# Designing a nanobody against the Plasmid stabilization system protein

Target, Plasmid stabilization system protein: MARIAWTKSAAKQLLKIDTRYRKPITQKVSELTSFPDVNLDLKKLFGNGGDYRLRVGDYRIIFNLIDGEPVVIEITRIARRTSKTW

Starting nanobody, numbered sequentially along the chain: QVQLQESGGGLVQPGGSLRLSCAASGTGSRIKFMGWYRQAPGKERELVASILGKSSINYAESVEGRFTISRDNVKNTLYLQMNSLKPEDTAMYYCRDFISSSWGQGTQVTVSS

Modelled complex:
Amino acid sequence: MARIAWTKSAAKQLLKIDTRYRKPITQKVSELTSFPDVNLDLKKLFGNGGDYRLRVGDYRIIFNLIDGEPVVIEITRIARRTSKTW
Amino acid sequence: QVQLQESGGGLVQPGGSLRLSCAASGTGSRIKFMGWYRQAPGKERELVASILGKSSINYAESVEGRFTISRDNVKNTLYLQMNSLKPEDTAMYYCRDFISSSWGQGTQVTVSS
């Protein structure tokens, strides 16, 4: 089992999201507590940061892992994929 | 703590196949957040394939369609099936446990005629 933590920045981003889309995000993030036995749309991001991405609809939830007992999953950013990627 | 041992590397001709194995020992269920990396001479280690949780599998663009990652939860072993091998796949291959950040010692893959 893992514990979920939200940075101030990620929590602010969540509150700016329309409530219709906010609930699916919080529900999927809560499923990360079953770590490592999760069935979620995850990707390990490249680079030296060690971050991961959870996809929920058009939203990307960025998190890192902090090893420990329990493991802590720290949500650091929420981004929306838009058709305006120029 | 997690200990990782790779095997299955070797010398193979272009177009050939190899299957790498990574035996994991230690606390169970760690096989669910692992990946394969490779390091060619003079280059940084790069992520080749990853498996996260039950079914999230991702590949580097350079190997997609040719390499397949899989695992056996009973044997606690991660696999990398490498088909249609090219000289640019020549590298030391490592498995990594993402939770503990542990690495194996590596297995050499050499693709040359």

Everything said here about structure and binding comes from computational prediction, not from laboratory measurement.

## Trial 1: S29→G, K32→L, G53→I

Two mutations fall in the binder's CDR1 (S29→G and K32→L) and one in CDR2 (G53→I). Together they are expected to give a much weaker binder, so the starting design remains the running best. Before the change, K32 rests against the target's P36 and forms a salt bridge with its D37. G53 only grazes P36 and V38, and S29 has no steady contact. The variant has no reliable predicted placement, so its new contacts cannot be read. Losing the lysine's charge next to D37 may contribute, but the three mutations cannot be separated.

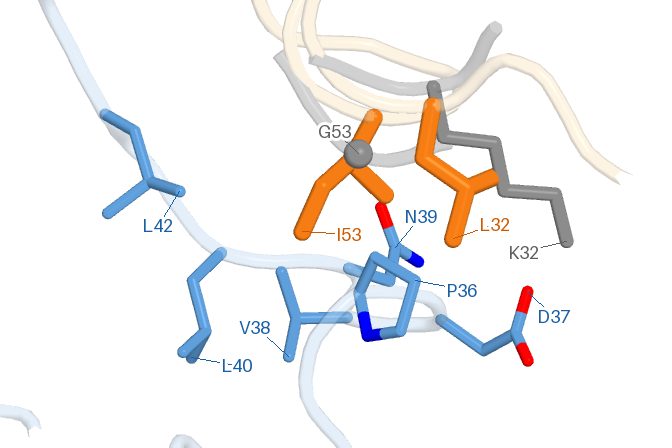
Binder mutations K32→L and G53→I laid onto the earlier design's pose, near target residues P36, D37 and V38; old side chains are gray, new ones orange and target residues blue. These views use one predicted model apiece and draw its polar contacts as dashes; the description keeps to bonds found in a majority of the models.

## Trial 2: L52→F

This single mutation swaps one hydrophobic side chain for a larger, aromatic one in CDR2. Predicted binding is much weaker, and L52 stays. In the running best, L52 touches four target residues: L42, K43, K44 and Y52. With phenylalanine, the model no longer finds a dependable way to dock the nanobody. A plausible reason is size: the bulkier ring may not fit where leucine does.

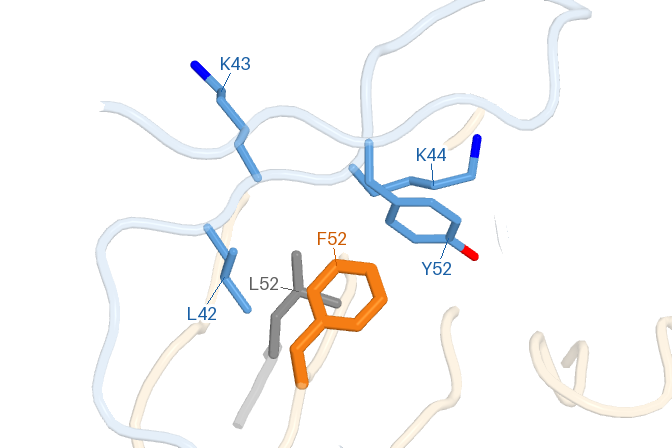
Binder mutation L52→F beside target residues L42, K43, K44 and Y52.

## Trial 3: F98→E

Here an aromatic residue in CDR3 becomes an acid. Predicted affinity is essentially unchanged, so the mutation is not carried forward. F98 lies against the target's K44. E98 forms a salt bridge with that lysine and also hydrogen-bonds to the target's Y52. Nearby, the binder's Y37 gains a hydrogen bond to K44, while F33 loses its contact with Y52. Opposite charges plausibly suit each other here, but the contacts do not explain why the extra bonds bring no overall gain.

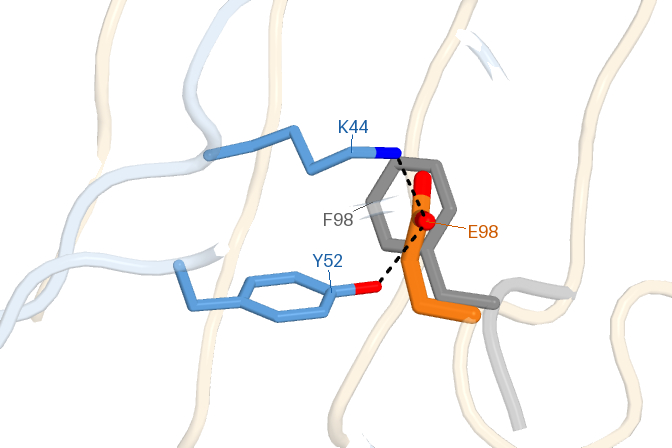
Binder mutation F98→E beside target residues K44 and Y52.

## Trial 4: S56→V, F98→Q

One mutation is in CDR2, the other in CDR3. The pair is expected to be a much weaker binder, and the running best is kept. S56 starts with side-chain hydrogen bonds to the backbone of the target's L40 and L42, while F98 covers K44. No trustworthy arrangement is predicted for the double mutant. Valine's side chain cannot hydrogen-bond, which may be part of the problem, though F98→Q could share the blame.

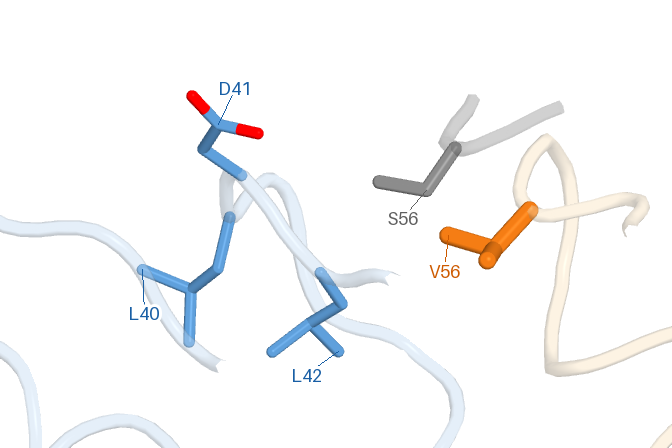
Binder mutation S56→V near target residues L40, D41 and L42.

## Trial 5: S100→R

This mutation puts a long, positively charged side chain into CDR3 in place of a small polar one. The predicted binding strength stays about the same, and S100 is retained. Serine makes only marginal contact with the target's D67, whereas R100 lies against it and forms a salt bridge. The charge match is sensible, yet it earns no predicted improvement, and the contacts do not show why.

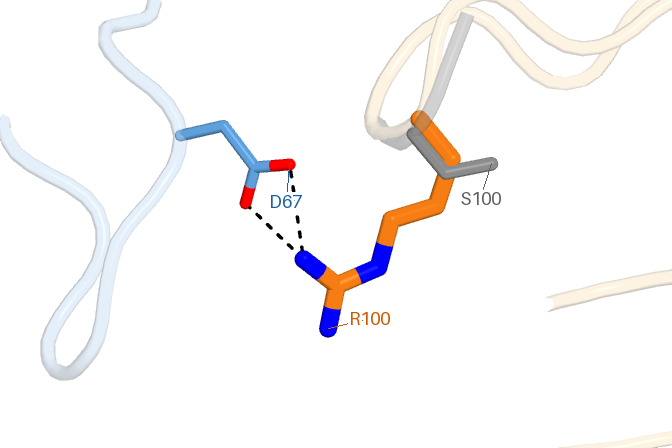
Binder mutation S100→R beside target residue D67.

## Trial 6: S56→K

Position 56 in CDR2 is changed again, this time alone and to lysine. The variant is predicted to bind more weakly, so serine stays. As before, what is at stake is the pair of hydrogen bonds from S56 to the backbone of the target's L40 and L42. The predicted complex is too uncertain to show what K56 does instead. Lysine is much longer than serine and carries a charge, so it may simply be too large for this spot.

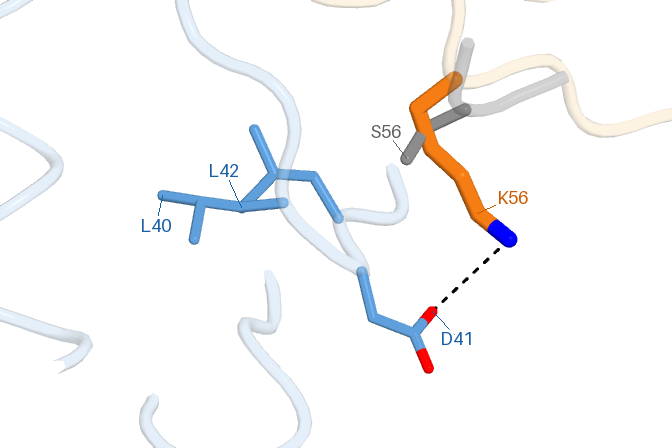
Binder mutation S56→K near target residues L40, D41 and L42.

## Trial 7: L52→V, S55→T, S100→I

Two CDR2 mutations are combined with one in CDR3. Predicted affinity is much lower, and none of the three is kept. L52 has its four target neighbors, L42, K43, K44 and Y52; S55 hydrogen-bonds to the target's N39; S100 makes little contact with D67. The variant's pose is not predicted with any confidence. Valine is shorter than leucine and may fill the site less well, but the trial does not isolate that effect.

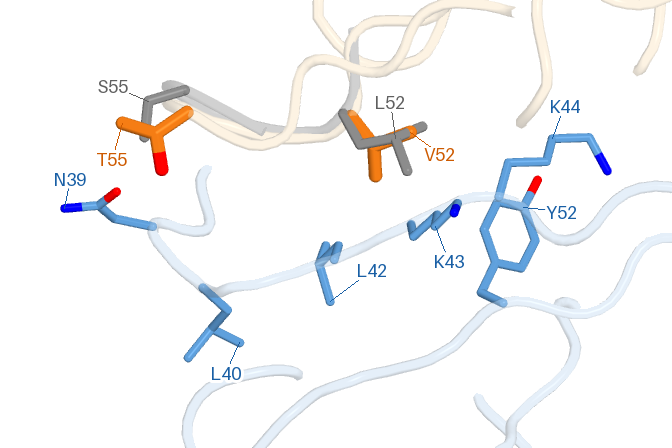
Binder mutations L52→V and S55→T laid onto the earlier design's pose, near target residues N39, L42, K44 and Y52.

## Trial 8: F33→W, S101→R

A larger aromatic residue enters CDR1, and an arginine enters CDR3. The double mutant is expected to be a stronger binder, and both mutations are carried forward. F33 already touches the target's F35, P36, V38, L42 and Y52. W33 keeps all five, adds F63 and L65, and hydrogen-bonds to the backbone of P36. R101, where serine had no steady contact, hydrogen-bonds to the backbone of L65. Tryptophan's greater hydrophobic surface probably helps, although the shares of the two mutations remain unknown.

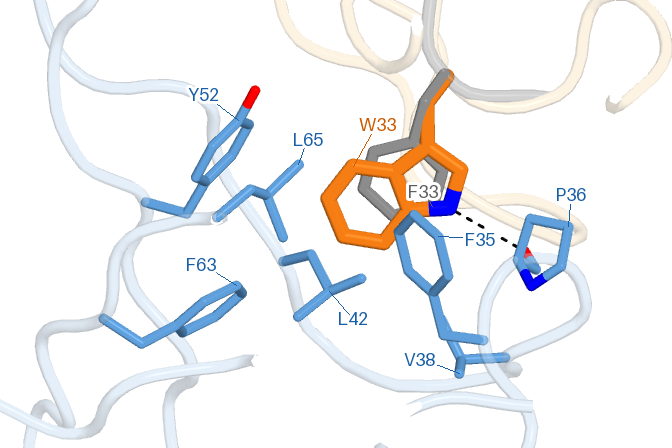
Binder mutation F33→W among target residues F35, P36, V38, L42, Y52, F63 and L65.

## Trial 9: L52→E

The CDR2 leucine is replaced by an acid, with no other mutation. Predicted binding is much weaker, and L52 is kept. The target's K43 and K44 might seem to invite a negative charge, but L52 also lies against L42 and Y52. Glutamate leaves the model without a clear docked arrangement. The likely cost is putting a charge where a hydrophobic side chain had been.

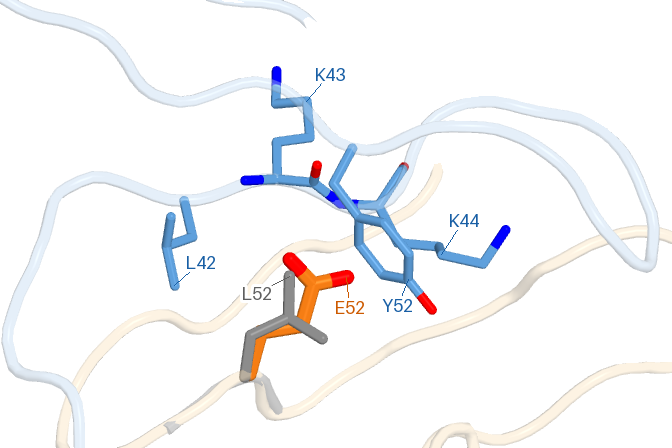
Binder mutation L52→E laid onto the earlier design's pose, beside target residues L42, K43, K44 and Y52.

## Trial 10: K54→I, S56→N, F98→D

Two CDR2 mutations join one in CDR3. The combination is predicted to bind more strongly, and all three mutations enter the running best. I54 touches the target's D37 as well as V38 and N39, and the hydrogen bond between its backbone and V38's survives. N56 preserves serine's hydrogen bonds to the backbone of L40 and L42. D98 forms a salt bridge with K44 and a hydrogen bond to Y52. The new charge pairing is a reasonable source of some gain, but the trial cannot divide the credit.

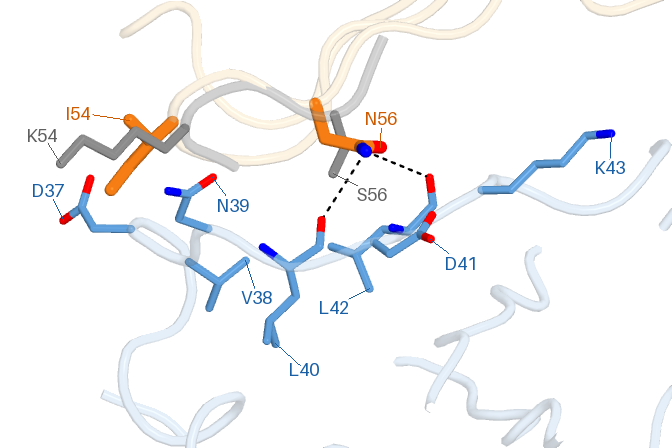
Binder mutations K54→I and S56→N near target residues D37, V38, N39, L40 and L42.

## Trial 11: L52→F, I54→L

Both mutations are in CDR2, and both exchange one hydrophobic residue for another. Predicted affinity is lower, so L52 and I54 remain. This time the pose can be read. F52 still touches the target's K44 and Y52 but loses L42 and K43. L54 keeps D37, V38 and the backbone hydrogen bond but gives up N39, and the binder's W33 loses V38. Phenylalanine's different size and shape again seem a poor match for leucine's place.

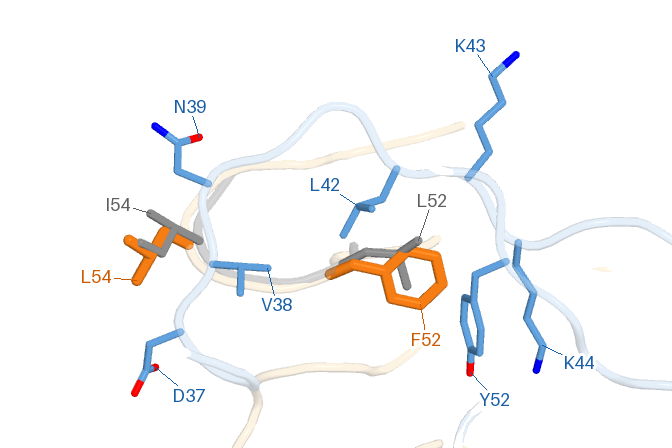
Binder mutations L52→F and I54→L near target residues D37, V38, N39, L42, K44 and Y52.

## Trial 12: K32→Y, G53→I, N56→K

One CDR1 mutation is combined with two in CDR2. The result is expected to be a much weaker binder, and nothing is carried forward. At stake are K32's salt bridge with the target's D37, G53's light contact with P36 and V38, and N56's hydrogen bonds to the backbone of L40 and L42. The prediction offers no firm pose to replace them. Lysine's length may again be a problem at position 56, but the other two mutations could matter as much.

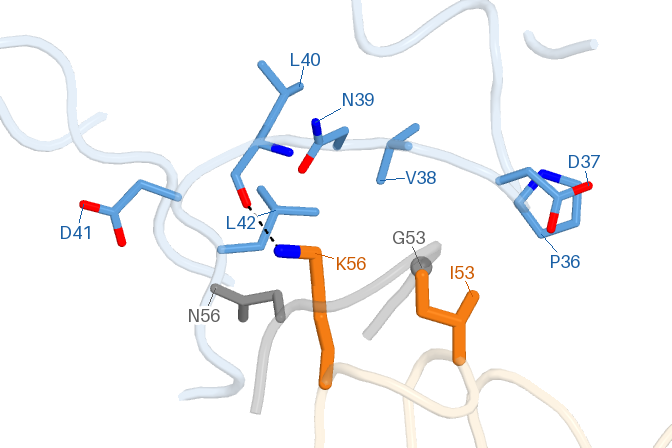
Binder mutations G53→I and N56→K near target residues P36, V38, L40 and L42.

## Trial 13: D98→Y

The CDR3 acid gives way to an aromatic residue, alone. Predicted binding is weaker, and D98 stays. Y98 still lies against the target's K44 and now touches Y52, but the salt bridge with K44 and the hydrogen bond to Y52 are gone. The binder's Y37 also loses its hydrogen bond to K44, and I99 loses P36. The simplest inference is that an uncharged tyrosine cannot replace the acid's pairing with lysine.

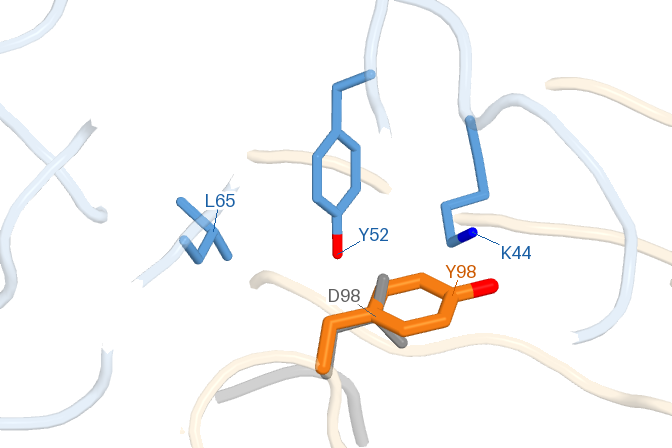
Binder mutation D98→Y near target residues K44, Y52 and L65.

## Trial 14: G53→D, N56→Y, R96→I

Two CDR2 positions and one in CDR3 change together. Predicted affinity is much lower, and the running best is unchanged. N56 stands to lose its hydrogen bonds to the backbone of the target's L40 and L42, and G53 its slight contact with P36 and V38. R96 sits near K44, a like charge, so removing it might look helpful. Without a dependable pose, the contacts cannot say which mutation does the harm. Tyrosine's bulk at position 56 is one candidate.

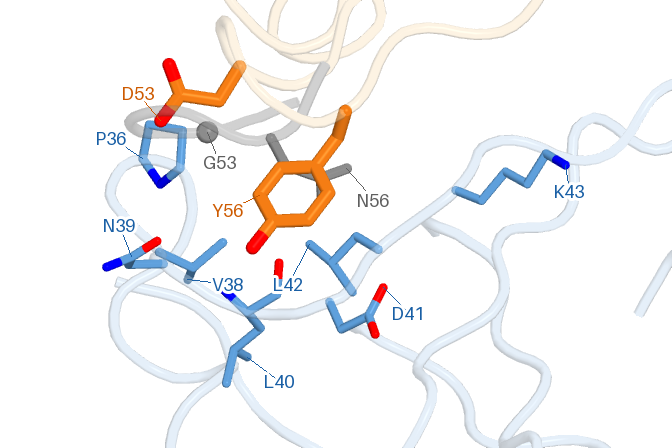
Binder mutations G53→D and N56→Y near target residues P36, V38, L40, L42 and K43.

## Trial 15: I54→K, D98→Y

The first mutation restores the starting lysine in CDR2; the second repeats the tyrosine of trial 13. The pair is predicted to bind much more weakly, and neither is adopted. K54 retains D37 and the backbone hydrogen bond with the target's V38, but loses its side-chain contacts with V38 and N39. Y98 again lacks the salt bridge with K44. Because D98→Y alone costs less, the added loss suggests that isoleucine suits position 54 better than lysine, probably through its hydrophobic contact.

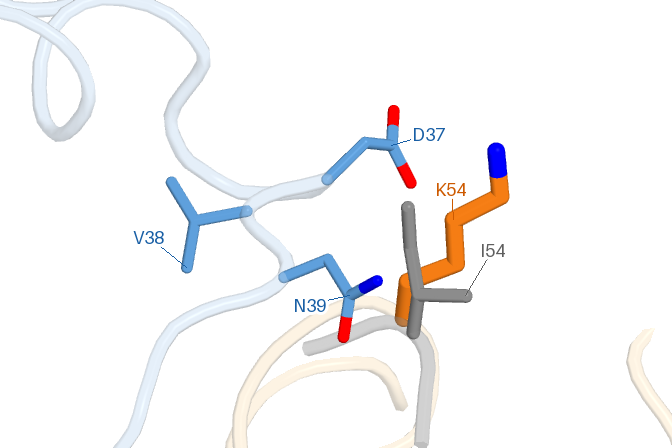
Binder mutation I54→K near target residues D37, V38 and N39.

## Trial 16: K32→M

A charged CDR1 residue becomes a hydrophobic one of similar length. The variant is expected to be a stronger binder, and M32 joins the running best. K32's salt bridge with the target's D37 disappears, but M32 touches both P36 and D37, and the binder's L47 gains contact with F46. Methionine's hydrophobic side chain probably suits P36 well enough to outweigh the lost charge pair.

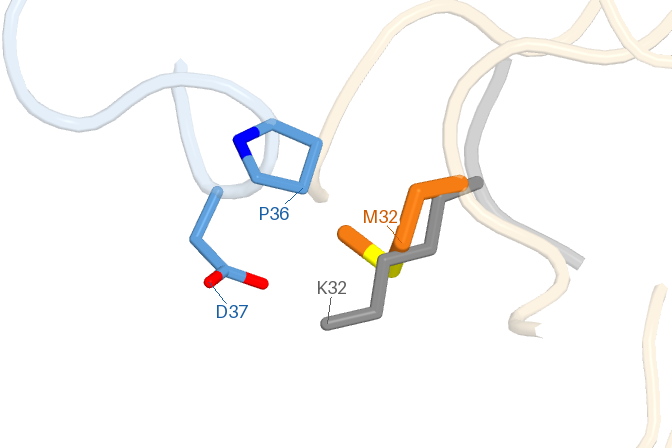
Binder mutation K32→M beside target residues P36 and D37.

## Trial 17: R30→I, M32→L, N58→D

Two CDR1 mutations are paired with one in CDR2. Predicted binding is much weaker, and all three are dropped. R30 forms a salt bridge with the target's D37; I30 touches P36 instead. L32 keeps the same neighbors as M32. N58 loses its hydrogen bond to the backbone of L42, and D58 rests against K43. The lost salt bridge is a likely contributor, but the trial does not separate it from the other changes.

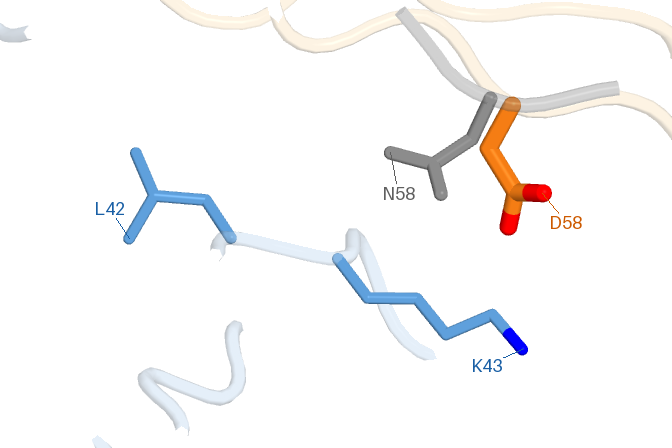
Binder mutation N58→D near target residues L42 and K43.

## Trial 18: L52→G, D98→A

One mutation strips the side chain from a CDR2 position, and the other removes the acid in CDR3. The double mutant is expected to be a much weaker binder, so L52 and D98 stay. The first had contacts with the target's L42, K43, K44 and Y52; the second had a salt bridge with K44 and a hydrogen bond to Y52. No solid pose emerges. Both replacements are too small to recreate those contacts, which plausibly explains the drop.

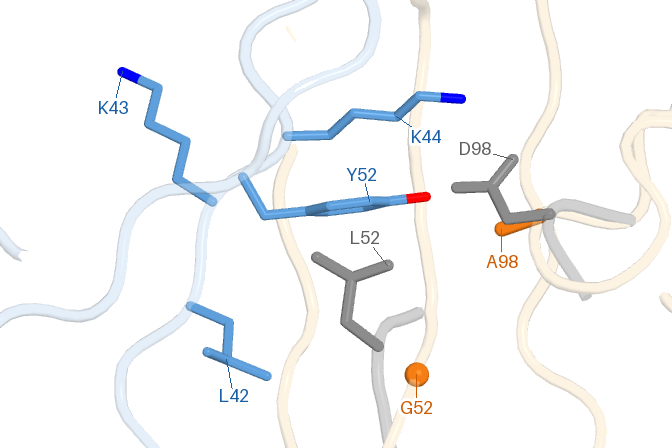
Binder mutations L52→G and D98→A laid onto the earlier design's pose, beside target residues L42, K43, K44 and Y52.

## The final design

The overall best is the design from trial 16, carrying K32→M, F33→W, K54→I, S56→N, F98→D and S101→R. It is expected to be a much stronger binder than the starting nanobody.

Final nanobody: QVQLQESGGGLVQPGGSLRLSCAASGTGSRIMWMGWYRQAPGKERELVASILGISNINYAESVEGRFTISRDNVKNTLYLQMNSLKPEDTAMYYCRDDISRSWGQGTQVTVSS

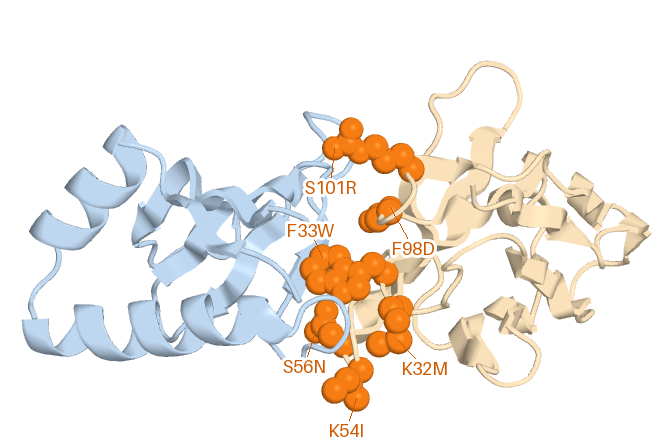
The whole final complex, with the target in pale blue, the binder in pale orange and the side chains that differ from the start as orange spheres.

## What this target wants from a binder

The predictions favor a hydrophobic center flanked by well-placed polar and charged contacts. At position 52, keep leucine, which meets the target's L42, K43, K44 and Y52. Phenylalanine and glutamate each fail alone, and valine and glycine fail in combinations.

At position 33, a large aromatic residue looks best: tryptophan reaches from F35 to L65, though its gain came together with R101. Position 32 favors methionine against P36 and D37. Leucine and tyrosine appeared there only in losing combinations, so they are not ruled out. Nearby, R30 is worth keeping for its salt bridge with D37.

Position 54 favors isoleucine over lysine, and probably over leucine. Position 56 wants a compact polar side chain, serine or asparagine, that can hydrogen-bond to the target's backbone at L40 and L42. Lysine is worse there, while valine and tyrosine are suspect but never tested alone.

At position 98, an acid can pair with K44. Aspartate beats tyrosine in the current design, although glutamate brought no gain over phenylalanine in the starting one. An added arginine salt bridge with D67 is likewise no guarantee of improvement, as S100→R shows.

Finally, be cautious with G53 and N58. Every combination that changed either one lost badly, but neither was tested alone.